# Fitting a nanobody to HxsD

A surface that mixes oily and charged side chains poses a chemical dilemma: covering the oily ones is rewarding, but stripping water from the charged ones is costly unless the binder supplies polar partners. The site considered here, on the His-Xaa-Ser system protein HxsD from Alphaproteobacteria, has both kinds.

Target sequence: MTNLGGGIVVDFAEGLFAPEAFKRAAYALMARASVTIEPKDGWISCRLAPVGEQDLAALEADFRREVLDQDLRISTERDTEGVRNLILGLAFSRVGSDG

Starting nanobody: QVKLQQSGGGLVQPGGSLRLSCAASESFPGVKSRGWYRQAPGNQRELVATITSDGIINYADSVKGRFTISRDNAKNTVYLQMNNLEPGDTAVYYCNLTVERSRPILSKYWGQGTQVTVSS

A model of the two together, with the target as the first chain:
Amino acid sequence: MTNLGGGIVVDFAEGLFAPEAFKRAAYALMARASVTIEPKDGWISCRLAPVGEQDLAALEADFRREVLDQDLRISTERDTEGVRNLILGLAFSRVGSDG
Amino acid sequence: QVKLQQSGGGLVQPGGSLRLSCAASESFPGVKSRGWYRQAPGNQRELVATITSDGIINYADSVKGRFTISRDNAKNTVYLQMNNLEPGDTAVYYCNLTVERSRPILSKYWGQGTQVTVSS
Repeated sequence: MTNLGGGIVVDFAEGLFAPEAFKRAAYALMARASVTIEPKDGWISCRLAPVGEQDLAALEADFRREVLDQDLRISTERDTEGVRNLILGLAFSRVGSDG
Repeated sequence: QVKLQQSGGGLVQPGGSLRLSCAASESFPGVKSRGWYRQAPGNQRELVATITSDGIINYADSVKGRFTISRDNAKNTVYLQMNNLEPGDTAVYYCNLTVERSRPILSKYWGQGTQVTVSS
């Protein structure tokens, strides 16, 4: 088959990293792969569909590193801005939708 | 470039046999298991058979006694011998290579799939 492989899925245990970290990592690698993020039975399942010709092992390793880096950034942001961001988030939440 | 190369599918009559092969283009450190899954149209992908790095084998109940998984570690290849095929075995068969990176992170490499059709 011309695609020469079905692709790669990286499963992370739910709770290992902040959910936002996966989205940030997907964005960081969008030139190299389309990333689909899906919760699945206690895992966060990340399917990497390469853009063009890619070394799949390198792509997988780079994605894992990027998730870790983004999670660390989020943890640092949360520790220094958590109360302020919570207050702003409440102020801008959807009024009267779902509490 | 790392890839999984599948071969061996096709059209067969009920009661017939097929052998599927799936070769990795290179060895992977940290292999936890290799296996076969299948997906019929309109259904979710289901497990068929797995073999762990320690040699522990598991089969779906629907294929026990008819299918045999095996491997050749020197060739980075996993096989599925399918005997006594039934129309219900018709599906696209995918090989899987599961690698444990650091707990709890699993990387699953998938082949592109091989059509198996059992029809009279």

Residues are numbered sequentially along each chain, without an antibody numbering scheme, and every replacement is in the nanobody. All structures, and all verdicts on binding, come from computation rather than measurement. The starting nanobody, which has no reliably predicted placement on the target, is the first incumbent, meaning the best design so far.

## The CDR3 loop

The predicted effect of L106G with S107P on binding is detrimental. Both lie in CDR3, the third binding loop, where glycine adds flexibility and proline removes a backbone hydrogen bond donor. Neither this design nor the incumbent docks convincingly, so contacts cannot explain the difference.

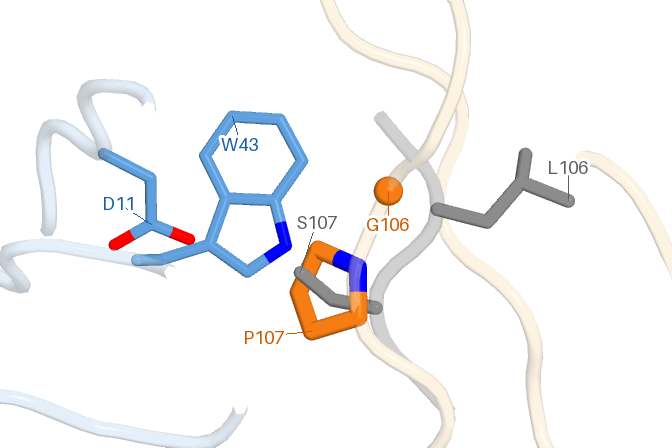
L106G and S107P near target D11 and W43, with the old binder laid onto the new pose; old side chains are gray, new ones orange and target residues blue. In every panel, a dashed line is a polar contact in that particular model; the text counts only contacts that most of the models share.

The Y109W variant is predicted to bind the target better, and becomes the incumbent. A credible complex now emerges, with the CDR3 tryptophan against I8 on a target strand and L56, A57 and E60 on a target helix. Its broad ring plausibly helps by covering this largely nonpolar patch, although the tyrosine offers no dependable contacts for comparison.

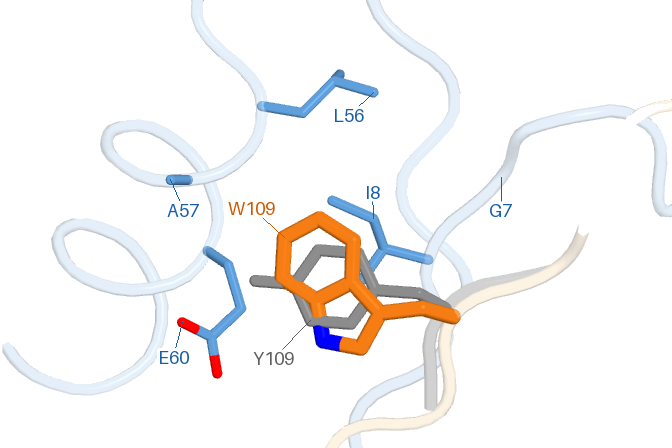
Y109W with target G7, I8, L56, A57 and E60.

## Between the target's strand and helix

In the variant with R101K and K108P, modelled recognition of the target is far poorer than in the incumbent. The binder's R101 forms a salt bridge with target E60 and lies against target R64, despite their like charges. The binder's K108 makes a salt bridge with target D11 and a backbone hydrogen bond with target V9. The variant has no trustworthy placement. Lysine keeps the charge at 101 but lacks arginine's flat head, while proline at 108 loses both charge and backbone NH, so either could be responsible.

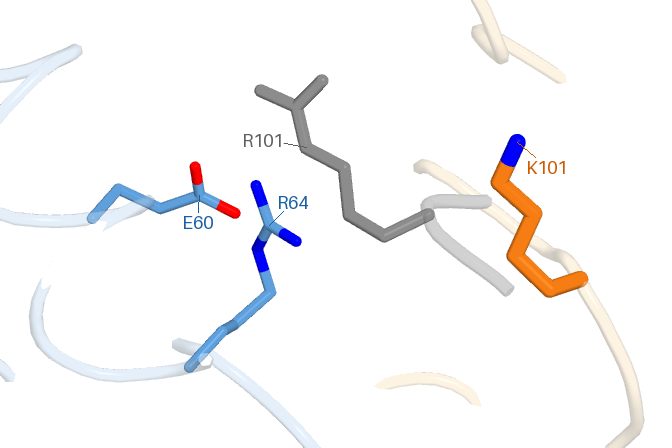
R101K overlaid on the earlier pose, with target E60 and R64.

I105F with S107G is predicted to impair binding severely. In the incumbent, I105 nestles against target F12, L16 and R64, and S107 hydrogen bonds to target E60. The new design fails to settle on the target. Phenylalanine may be the wrong shape despite being hydrophobic, and glycine has no hydroxyl to offer.

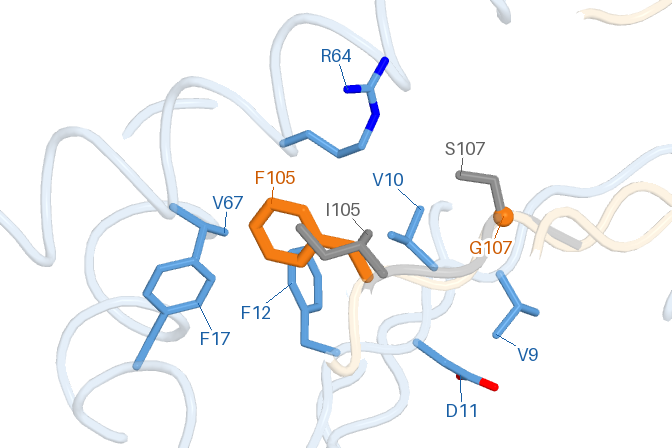
I105F and S107G on the earlier pose, with target residues including V10, F12, F17 and R64.

The computed effect of I105K with L106R is strongly unfavorable, leaving no well-defined complex. The incumbent's L106 rests on target W43 and pairs its backbone with target D11. Both replacements put positive charge where hydrocarbon meets the target, and lysine at 105 could also be repelled by target R64.

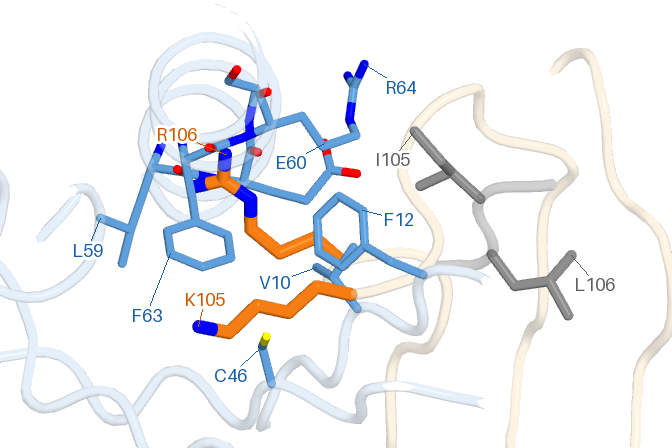
I105K and L106R on the earlier pose, with target residues including V10, F12, E60 and R64.

The variant with I105K and W109Y is expected to bind far worse, and its placement is uncertain. It again puts a charge at the position facing target F12 and L16, and also shrinks the ring that covers target I8 and L56. This pairing cannot tell us what tyrosine contributes by itself.

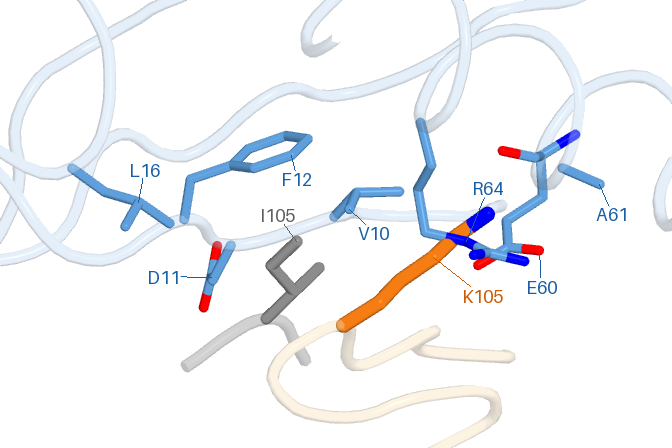
I105K on the earlier pose, with target residues including F12, L16 and R64.

With R101Q and S107H, predicted recognition falls far below the incumbent's, and no reliable arrangement remains. Both original side chains engage target E60. Neutral glutamine cannot reproduce the salt bridge, and histidine needs much more room than serine.

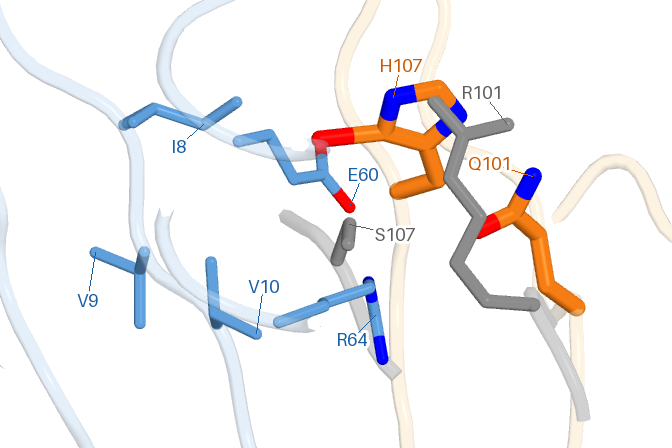
R101Q and S107H with target I8, V9, V10, E60 and R64.

R101N with P104M is expected to weaken binding greatly. The incumbent's P104 touches target A13, L16 and W43, and its backbone hydrogen bonds to A13. Methionine could in principle cover those residues, but asparagine is too short and uncharged to mimic R101. With the docking now unresolved, the two effects cannot be separated.

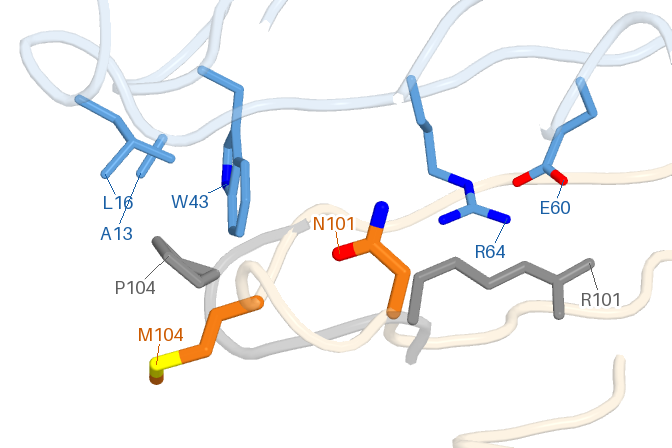
R101N and P104M on the earlier pose, with target A13, L16, W43, E60 and R64.

The modelled effect of S107H alone is highly detrimental. This replacement suffices to lose the defined complex, so the earlier result with R101Q need not involve glutamine at all. Serine's short reach to target E60 seems to suit a space that an imidazole ring does not.

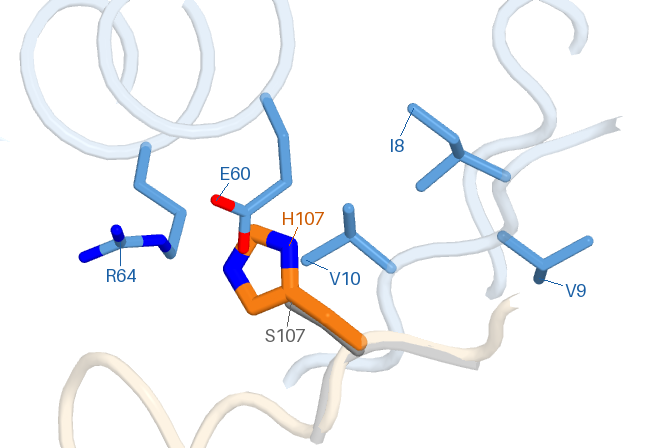
S107H on the earlier pose, with target I8, V9, V10, E60 and R64.

The variant with R101K and S107N is predicted to bind much more weakly, and finds no convincing position. Lysine is still positive and asparagine can still donate hydrogen bonds, so the contacts with target E60 may depend on geometry as well as chemical class.

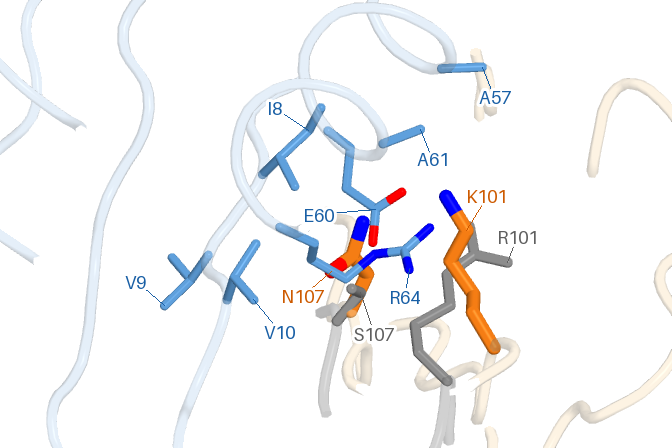
R101K and S107N on the earlier pose, with target residues including V10, E60 and R64.

In the I105R variant, computed recognition is far poorer than in the incumbent, with no dependable fit. This design isolates position 105. A long, charged side chain presumably cannot take over isoleucine's compact contact with target F12 and L16, especially beside the positive target R64.

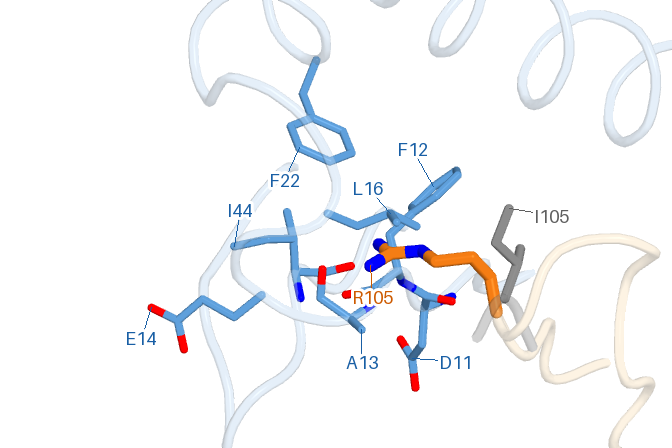
I105R on the earlier pose, with target residues including D11, F12, E14 and L16.

S107Y is predicted to damage binding badly, again leaving the complex ill-defined. Tyrosine retains a hydroxyl, but holds it at the end of a large ring, probably out of position for serine's bond to target E60. The incumbent still carries only Y109W.

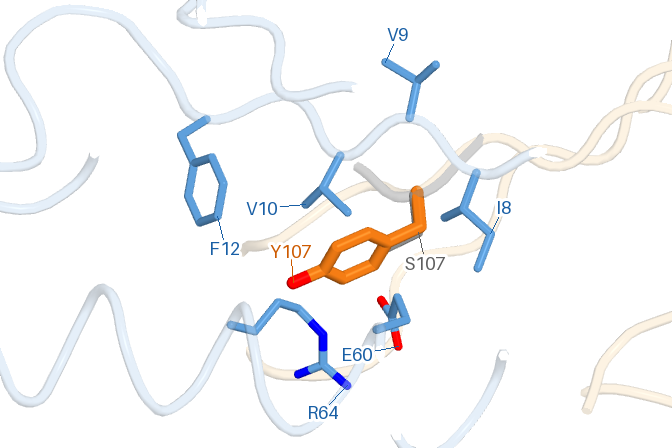
S107Y on the earlier pose, with target residues including V10, F12, E60 and R64.

## The surface around target W43

The predicted effect of P104Y with L106W is strongly favorable, and this design becomes the incumbent. The binder's Y104 keeps proline's backbone bond to target A13 and its contacts with A13 and L16, but no longer touches target W43. The binder's W106 keeps leucine's backbone bond to target D11 and its contact with W43. No new partners appear, so the contacts alone do not explain the gain. Larger aromatic faces may cover the same surface more fully, but neither replacement can be credited separately.

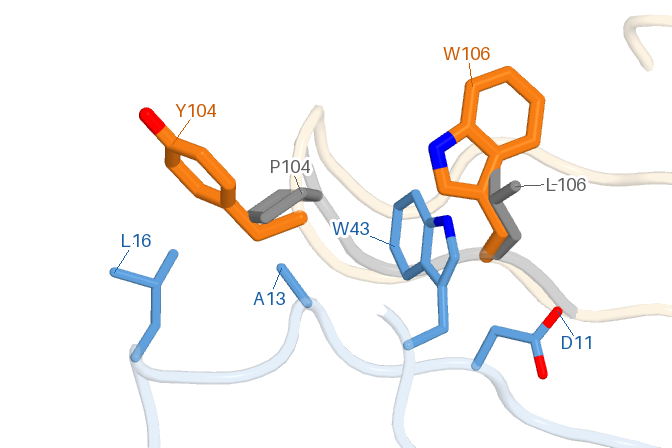
P104Y and L106W with target D11, A13, L16 and W43.

## CDR1 and CDR3 along the helix

The variant with F28L and W109Y is expected to bind better, and takes over as incumbent with Y104 and W106 retained. In CDR1, F28 has no persistent target contact, and L28 only grazes target A57. Y109 keeps tryptophan's contacts with target I8, L56, A57 and E60, and adds a hydrogen bond to E60. The binder's N-terminus also engages: Q1 rests against target D55, and V2 makes backbone hydrogen bonds with target D55 and L56.

Any of these changes could contribute. Position 109 is back to the tyrosine that tryptophan earlier outperformed, which suggests that the preferred ring depends on the rest of the binder.

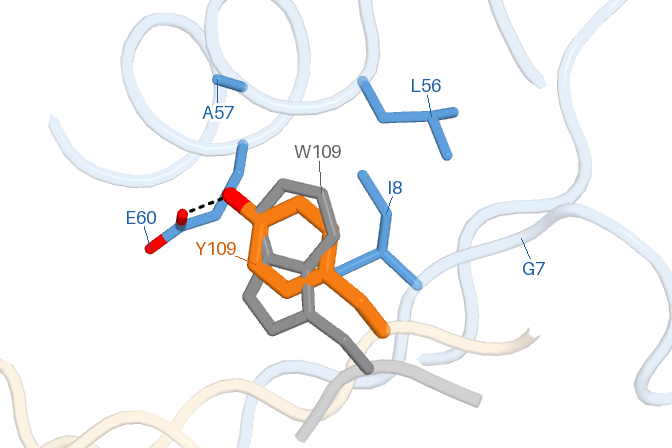
W109Y with target G7, I8, L56, A57 and E60.

With R101E and S107N, modelled recognition is far worse than the incumbent's, and the placement becomes unreliable. Glutamate swaps the attraction to target E60 for likely repulsion, which nearby target R64 might only partly offset. Serine's hydroxyl contact with E60 is given up at the same time.

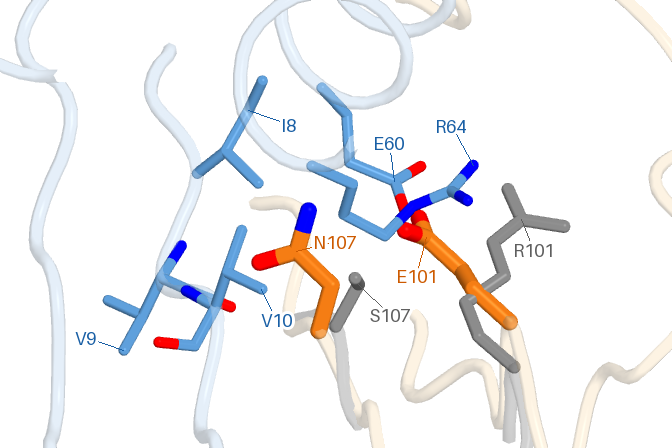
R101E and S107N on the earlier pose, with target I8, V9, V10, E60 and R64.

Y104L with Y109L is predicted to impair binding sharply, with no credible complex remaining. Leucine offers less flat surface to target A13 and L16 from position 104, and at 109 it lacks both the ring and the hydroxyl that meets target E60. Since proline at 104 supports a defined complex, position 109 is the likelier culprit, though this is untested.

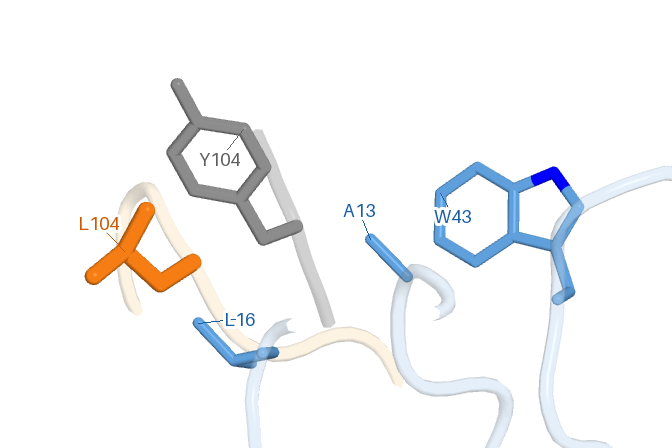
Y104L on the earlier pose, with target A13, L16 and W43.

## The whole interface

The best design overall differs from the start by F28L, P104Y and L106W. It is predicted to bind far better, through a confidently modelled interface.

Final nanobody: QVKLQQSGGGLVQPGGSLRLSCAASESLPGVKSRGWYRQAPGNQRELVATITSDGIINYADSVKGRFTISRDNAKNTVYLQMNNLEPGDTAVYYCNLTVERSRYIWSKYWGQGTQVTVSS

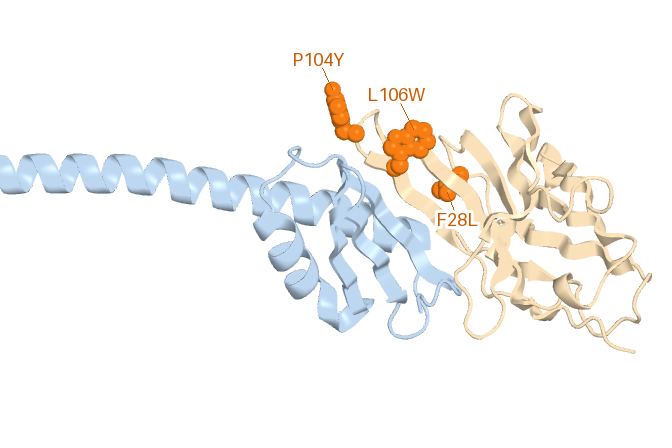
The final complex, with the target pale blue, the binder pale orange and side chains that differ from the start as orange spheres.

The predictions favor a CDR3 that runs along the target's strand. The backbones of binder Y104, W106 and K108 pair with target A13, D11 and V9, and framework W110 and G111 extend the pairing to target G6 and G7. Binder Y94 against target L4 and G5, and the N-terminus at the start of the target helix, complete the footprint.

On this backbone, the models favor aromatic rings at binder positions 104 and 106, supported as a pair, and tyrosine or tryptophan at 109, depending on context. They favor compact, hydrophobic isoleucine at 105 and small, polar serine at 107. Arginine at 101 and lysine at 108 meet target E60 and D11 and look worth keeping, although neither was replaced alone. The clearest things to avoid are positive charge at 105 and bulk at 107. Proline within the 106 to 108 stretch and leucine at 109 also appear only in designs predicted to bind worse.